User: The target is a DUF1801 domain-containing protein from an Acidimicrobiia bacterium: MTNNELIAELFDEHDPHVAGLARQVRNLMRDILPGCEERVYRGWHGIGYVHPDLGYLGGIFPRSDVVKLGFEHGEKLHDLHGRLERPGTRVAYMNFYSASDIDQDLIESFLAQLGAI

The starting design is a 72-residue minibinder: MKTPLERMAELADRFADEMQEVMLDLKDVIEELKASGDPLQAEATELYAEAEKEFQAVYRAMMKIVKKLKKQ

The two are predicted to dock like this:
């Protein structure tokens, strides 16, 4: 089974709306991070992006009614617009409930702050 | 009052969120063991693989129940 098939299975375990959002965020992340390895994390129920120099940057985690985009080392991120949820001390999450929540410029800003772009 | 569907979806989400944090922390422990050359890195890596299988299986079971409740 290919990675694309595994990812489709993971996303399709959720409502069609959530799966569609996850695919939109995935397409965006692949365009922003073409040099990163996309890995399936079955135990995390998501996919992640591994930078060749920085290591694990974060990932996409579909849930019951939201898609979470996690940023590793979230403590470093400056969040002027209050878009990051911080349940712990290391990972910060952008939450997407609809397509209008997917802010490419802001995602790029956070990735740039991590040094990934 | 929350319905059984809402409660089950919340439990599945909480399980996934908590297991993600555990797996991230375990991955960090494994990397520290590898960096120090500790022979326990192999056992910790095997633990990671087993935990991954078990967490995925439980989450899938929870989501299967969520899907069935939606169809009622």
């Amino acid at each position: 089974m290919t990675n694309n098939e595994l990812i489709a299975e993971l996303f399709d375990e959720h409502d069609p709306h959530v799966a569609g959002l996850a695919r939109q965020v995935r397409n965006l992340m692949r365009d922003i991070l073409p040099g990163c390895e996309e890995r399936v994390y079955r135990g995390w129920h998501g996919i992640g992006y591994v930078h060749p120099d920085l290591g694990y940057l974060g990932g996409i985690f579909p849930r019951s009614d939201v898609v979470k985009l996690g940023f590793e080392h979230g403590e470093k991120l400056h969040d002027l617009h209050g878009r990051l949820e911080r349940p712990g001390t290391r990972v910060a999450y952008m939450n997407f409930y609809s397509a209008s929540d997917i802010d490419q410029d802001l995602i790029e800003s956070f990735l740039a702050q991590l040094g990934a772009i | 009052m929350k319905t059984p569907l809402e409660r089950m979806a919340e439990l599945a989400d909480r399980f996934a969120d908590e297991m993600q944090e555990v797996m991230l922390d375990l991955k960090d422990v494994i990397e520290e063991l590898k960096a120090s050359g500790d022979p326990l890195q192999a056992e910790a890596t095997e633990l990671y693989a087993e935990a991954e299988k078990e967490f995925q299986a439980v989450y899938r079971a929870m989501m299967k129940i969520v899907k069935k409740l939606k169809k009622q």

Where do they meet?

Model: Binder helix 1 lies across the target's aromatic Trp44, Tyr56 and Phe61, with acidic side chains reaching target Arg63, Lys68 and Arg90. Helix 2 meets the target's Arg42 to His45 stretch and an acidic region around Glu13. The structures and binding effects described here, however plausible, are computed rather than measured.

User: With that design as the baseline, what does tyrosine in place of binder Glu52 do?

Model: It brings a large predicted loss. Glu52, on helix 2, hydrogen bonds to the backbone of target Arg42 and Gly43. A bulky ring may fit poorly against this loop, but the variant cannot be placed reliably, so its contacts are unknown.

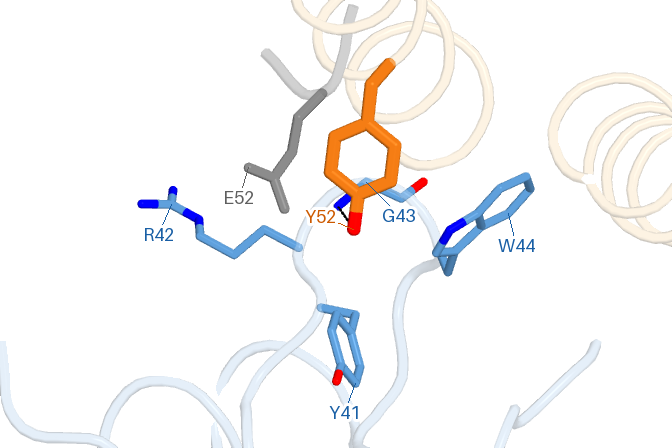
Tyrosine (orange) in place of binder Glu52 (gray), with target Arg42, Gly43 and Trp44 in blue. The close-ups each come from a single predicted structure, whose polar contacts are dashed; the text follows the consensus of the predictions, so the two can differ.

User: And phenylalanine in place of binder Tyr48?

Model: This is predicted to impair binding. It removes the helix 2 hydroxyl that hydrogen bonds to target Trp44. That bond may be useful here, although the new complex is too uncertain to confirm it.

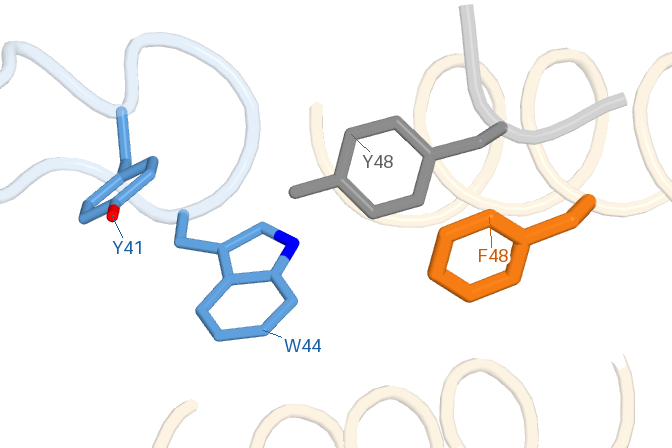
Phenylalanine in place of binder Tyr48, with target Tyr41 and Trp44.

User: What about tryptophan in place of binder Asp17?

Model: The substitution is predicted to be deleterious. Asp17, on helix 1, forms salt bridges with target Arg63 and Lys68. Tryptophan instead rests against target Lys68, Glu85, Arg86 and Tyr93, which apparently does not repay the lost charge pairing.

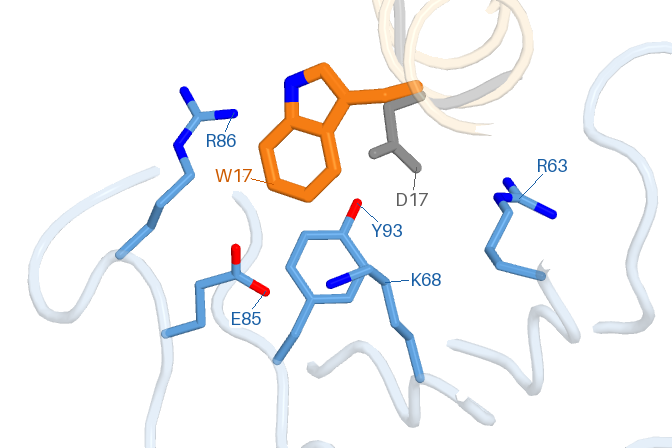
Tryptophan in place of binder Asp17, with target Arg63, Lys68, Arg86 and Tyr93.

User: How does lysine in place of binder Asp25 fare?

Model: It is expected to reduce affinity. Asp25, on helix 1, pairs with target Arg90, so reversing its charge plausibly turns attraction into repulsion. No dependable arrangement emerges to show where the lysine goes.

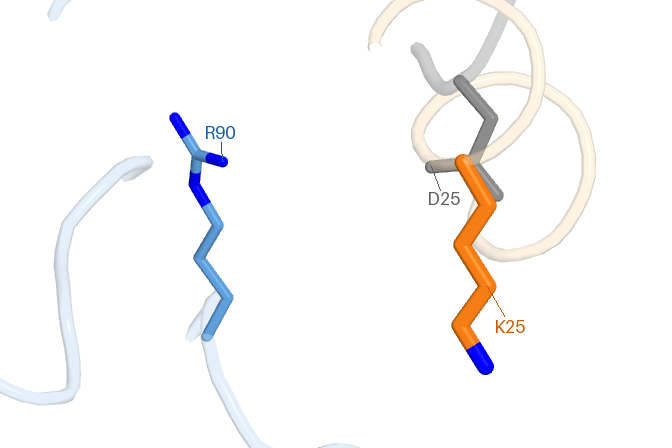
Lysine in place of binder Asp25, with target Arg90.

User: What happens with histidine in place of binder Tyr59?

Model: There is a predicted loss. From helix 2, tyrosine hydrogen bonds to target His14 and leans on His45. The shorter histidine may not span that gap, though how this design sits on the target is unresolved.

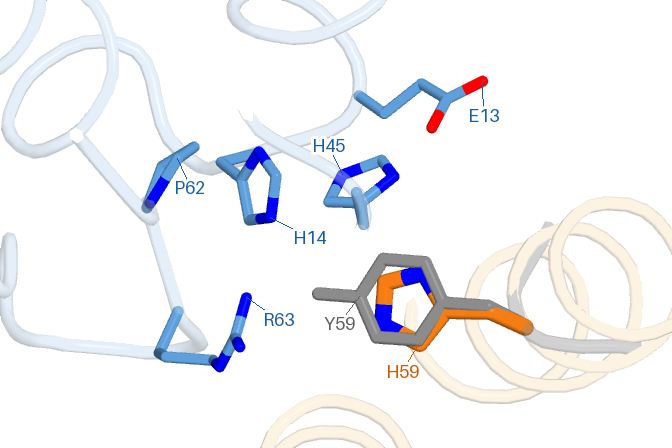
Histidine in place of binder Tyr59, overlaid on the earlier design's pose, with target His14 and His45.

User: And tyrosine in place of binder Arg60?

Model: That is predicted to be damaging. Arg60, on helix 2, makes salt bridges with target Glu9 and Glu13. Without a trustworthy model of the variant, either the missing charge or the added ring could be responsible.

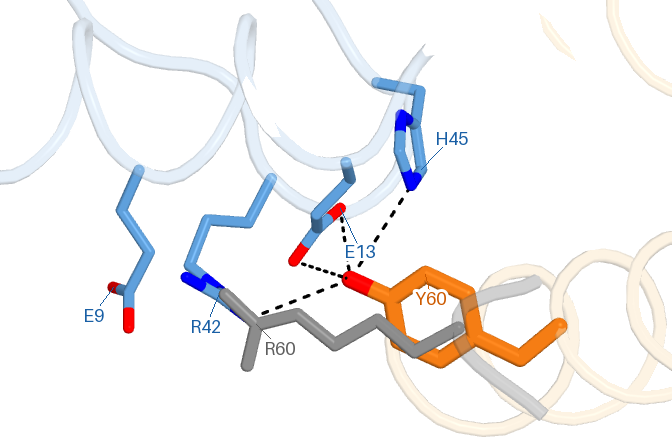
Tyrosine in place of binder Arg60, with target Glu9 and Glu13.

User: What does glutamine in place of binder Glu52 do?

Model: It is predicted to impair binding. Glutamine still touches target Gly43 but loses the backbone hydrogen bonds, and binder Lys27 and Tyr48 let go of target Trp44. Since size hardly changes, the carboxylate itself seems to matter.

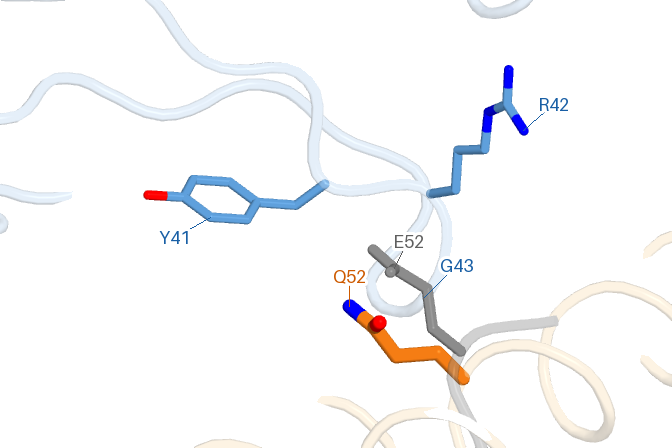
Glutamine in place of binder Glu52, with target Arg42 and Gly43.

User: And glutamine in place of binder Arg60?

Model: This is predicted to be neutral, and the starting design remains the baseline. A hydrogen bond to target Glu13 replaces the salt bridges, while binder Tyr59 loses its bond to target His14. The charge thus appears dispensable, suggesting that tyrosine's difficulty here is its shape.

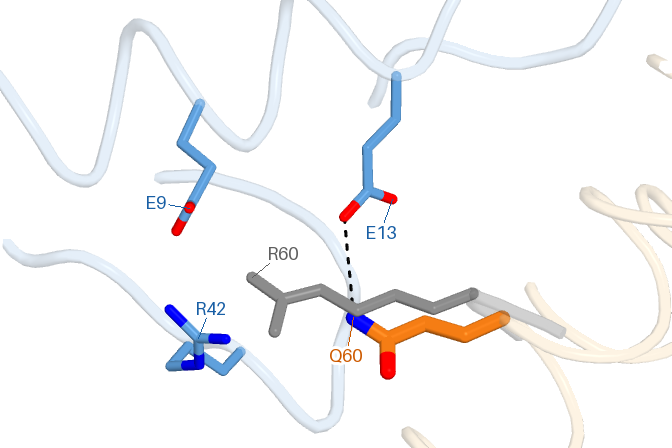
Glutamine in place of binder Arg60, with target Glu9 and Glu13.

User: What about histidine in place of binder Met19?

Model: It gives a predicted gain, and this design becomes the baseline. Methionine, on helix 1, only grazes target Gly43, whereas histidine hydrogen bonds to its backbone. Glycine leaves its backbone accessible, which probably suits a polar partner. Nearby contacts shift too: binder Phe55 meets target Gly43, and binder Leu24 trades target Tyr56 for Arg90 and Val91, although binder Asp17 loses its bridge to target Lys68.

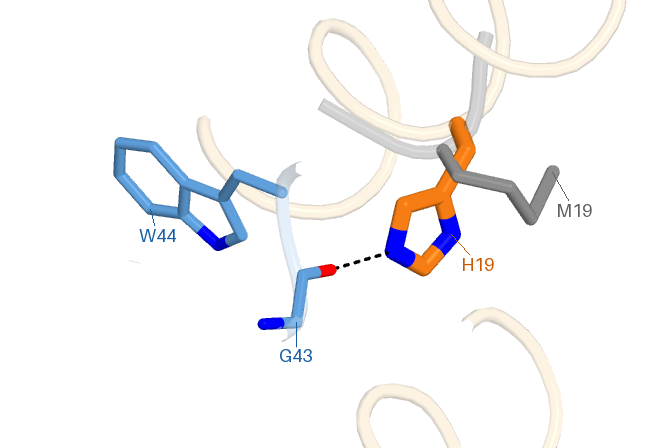
Histidine in place of binder Met19, with target Gly43 and Trp44.

User: How does leucine in place of binder Glu21 fare?

Model: It is predicted to be beneficial, and joins His19 in the baseline. This helix 1 position gives up a salt bridge with target Arg86 and a hydrogen bond to Tyr93 to settle against target Val91. Binder Glu18 takes over the Arg86 pairing, and binder Asp17 regains target Lys68. The likely advantage is a nonpolar contact added while neighbors satisfy the charges.

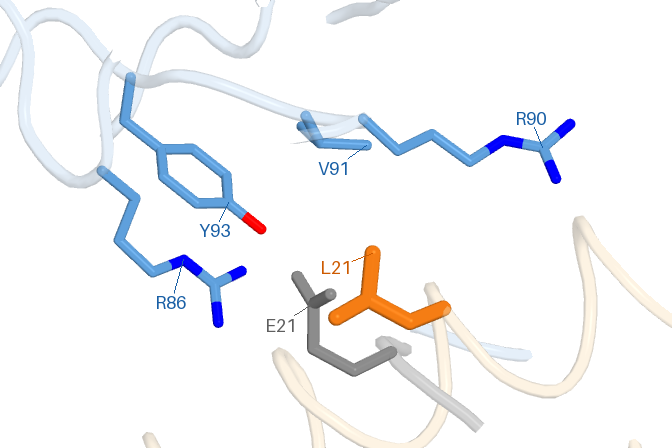
Leucine in place of binder Glu21, with target Arg86, Val91 and Tyr93.

User: On this baseline, what does tyrosine in place of binder Glu52 do?

Model: It is again predicted to be highly damaging. Glutamate here simply rests on target Gly43, while tyrosine bonds to that backbone and also touches Trp44. Those local contacts do not explain the result; the cost may lie in binder Asp17 and Glu18 losing their bridges to target Lys68 and Arg86.

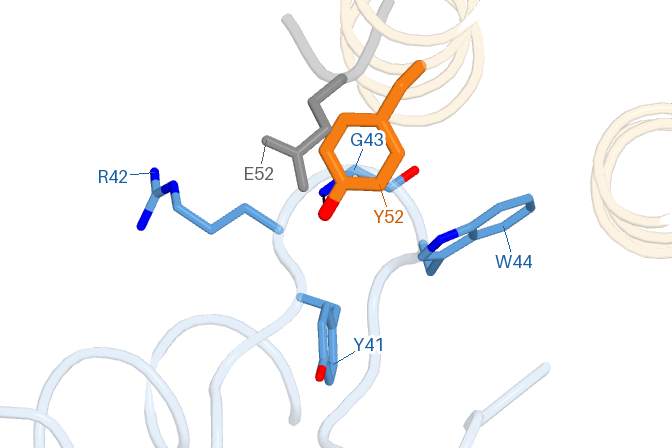
Tyrosine in place of binder Glu52, with target Arg42, Gly43 and Trp44.

User: And glutamate in place of binder Asp17?

Model: This is expected to reduce affinity. The longer side chain keeps the bridge to target Lys68, but loses Arg63 and approaches the target's negatively charged Glu85. Taken with the tryptophan design, this suggests that both charge and reach matter.

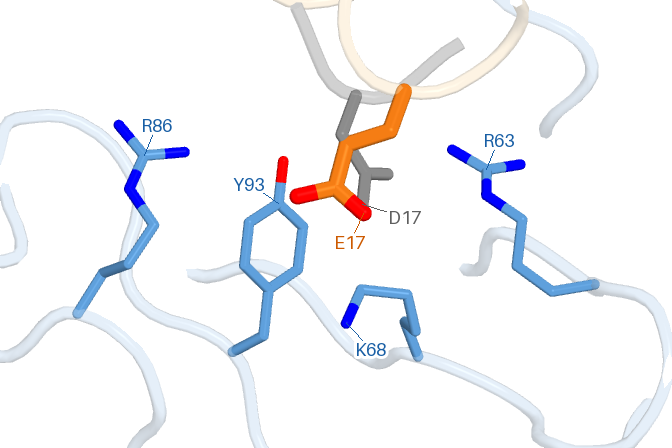
Glutamate in place of binder Asp17, with target Arg63 and Lys68.

User: What happens with glutamine in place of binder Phe55?

Model: A large predicted loss follows. The helix 2 ring lies along target Arg42, Gly43, Trp44 and His45. Glutamine hydrogen bonds to His45 but leaves the rest, and binder His19 loses its bond to target Gly43. Broad coverage seems more valuable here than a polar link.

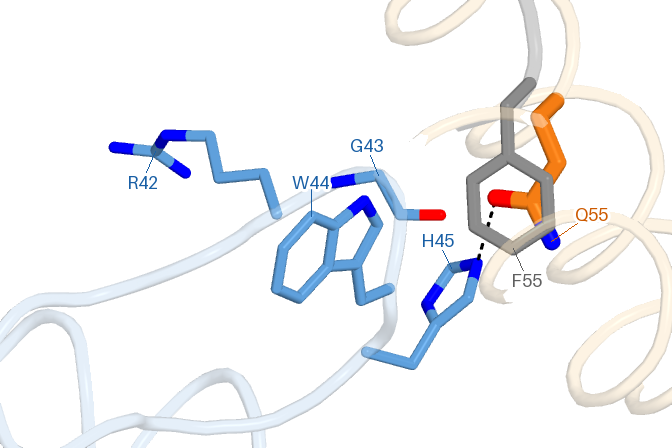
Glutamine in place of binder Phe55, with target Arg42, Gly43, Trp44 and His45.

User: What about lysine in place of binder Asp13?

Model: It is predicted to impair binding severely. Asp13, on helix 1, touches target Arg63 and hydrogen bonds to Ser64, including its backbone, despite the target's nearby Asp65. Lysine might ease that repulsion, but its side chain cannot accept hydrogen bonds and could repel Arg63. This is an inference, as the variant's placement is uncertain.

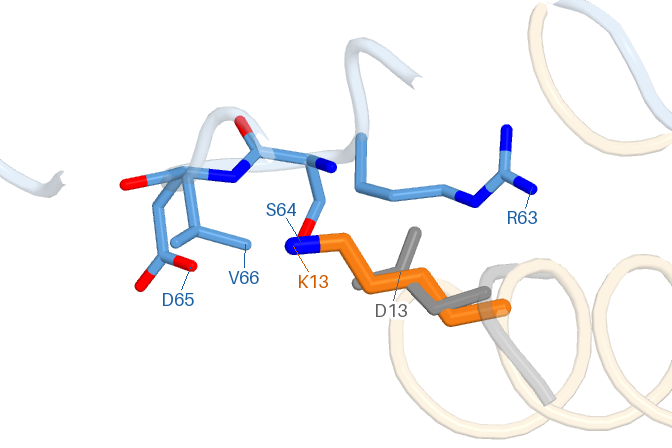
Lysine in place of binder Asp13, overlaid on the earlier design's pose, with target Arg63, Ser64 and Asp65.

User: And threonine in place of binder Leu21?

Model: The substitution is predicted to be deleterious. Leucine reaches target Val91, while threonine makes no lasting contact, and the bridges to target Lys68 and Arg86 disappear. Threonine is probably too short and polar for this spot.

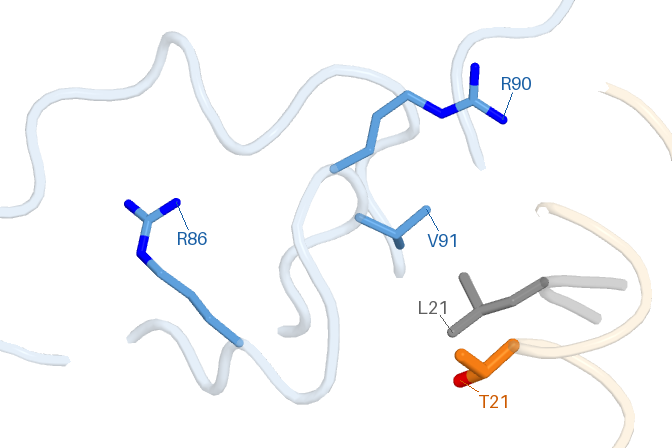
Threonine in place of binder Leu21, with target Arg86, Arg90 and Val91.

User: How does arginine in place of binder Glu52 fare?

Model: It is expected to reduce affinity sharply. Both residues touch target Gly43, but the design loses its bridges to target Lys68 and Arg86 and the bond from binder Gln20 to target Tyr56. Every replacement tried at position 52 removes a negative charge near target Arg42, a possible common cause.

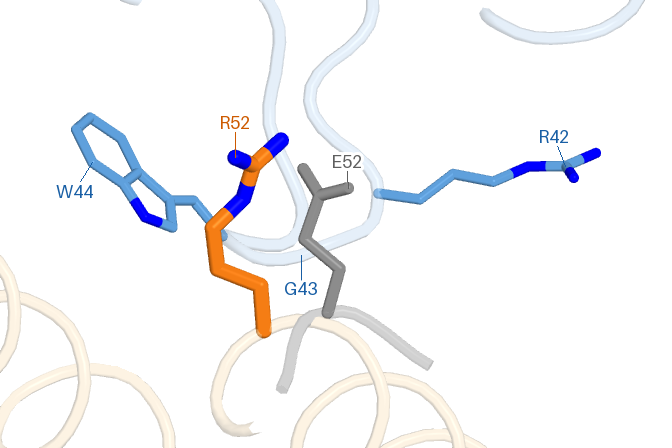
Arginine in place of binder Glu52, with target Arg42, Gly43 and Trp44.

User: What does tyrosine in place of binder Gln20 do?

Model: It is predicted to improve binding, and is carried into the baseline. Glutamine, on helix 1, contacts target Trp44, Phe61 and Val91 and hydrogen bonds to Tyr56 and Tyr93. Tyrosine gives up the Tyr93 bond, keeps the others and also presses against Tyr56. Its ring plausibly fills this aromatic patch better while its hydroxyl preserves a polar link. Binder Tyr48 also recovers its bond to target Trp44, though binder Glu18 parts from target Arg86.

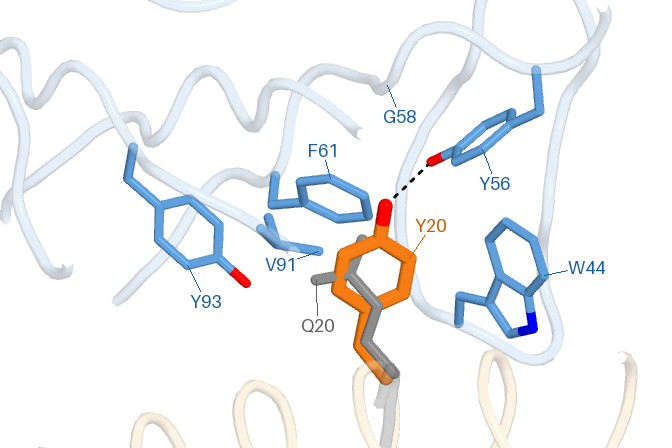
Tyrosine in place of binder Gln20, with target Trp44, Tyr56, Phe61 and Val91.

User: And leucine in place of binder Ala16?

Model: That is predicted to be strongly deleterious. Alanine, on helix 1, sits against target Arg63; leucine keeps this contact and adds His45, while binder Gln56 loses target Arg42. These modest changes do not account for so large an effect, though crowding is possible.

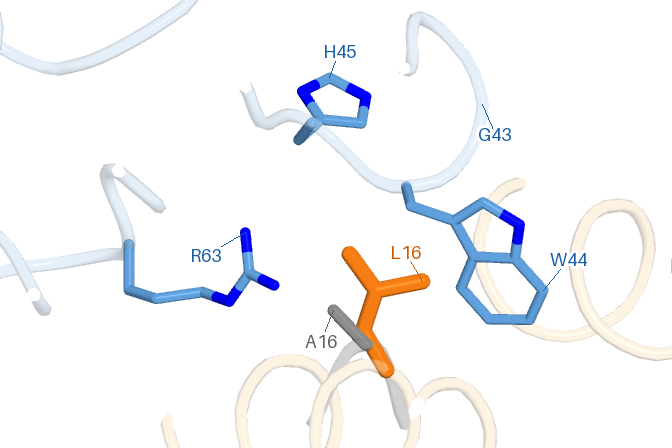
Leucine in place of binder Ala16, with target His45 and Arg63.

User: Which design is best overall?

Model: The one combining His19, Tyr20 and Leu21, which has a large predicted gain over the start and a confidently modelled interface. Its sequence is: MKTPLERMAELADRFADEHYLVMLDLKDVIEELKASGDPLQAEATELYAEAEKEFQAVYRAMMKIVKKLKKQ

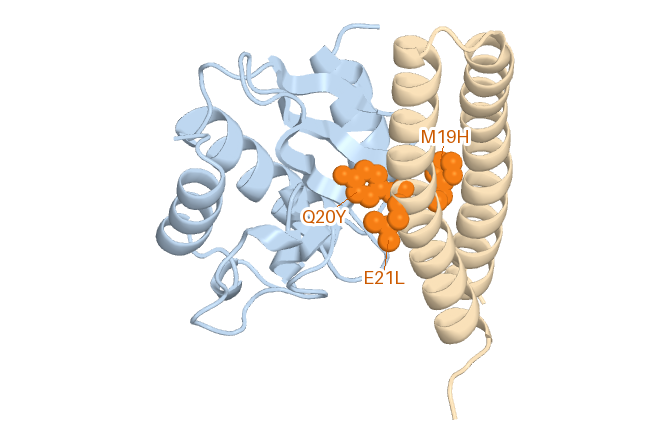
The final complex, with the target pale blue, the binder pale orange and side chains that differ from the start as orange spheres.

User: What does this target want from a binder?

Model: The predictions favor an aromatic and nonpolar center: binder Tyr20 among target Trp44, Tyr56 and Phe61, binder Leu21 on target Val91, and binder Phe55 along target Gly43 to His45, with binder His19 bonding to the Gly43 backbone.

Around it, they favor well-placed acids: binder Asp13 at target Ser64, the short Asp17 at target Arg63 and Lys68, Asp25 at target Arg90, and Glu52 beside target Gly43. They also favor keeping binder Tyr48, Tyr59 and the small Ala16, while position 60 tolerates glutamine.

They argue against reversing the charge at binder positions 13, 25 or 52, adding bulk at 16 or 17, putting tyrosine at 52 or 60, and trading the nonpolar side chains at 21 and 55 for polar ones.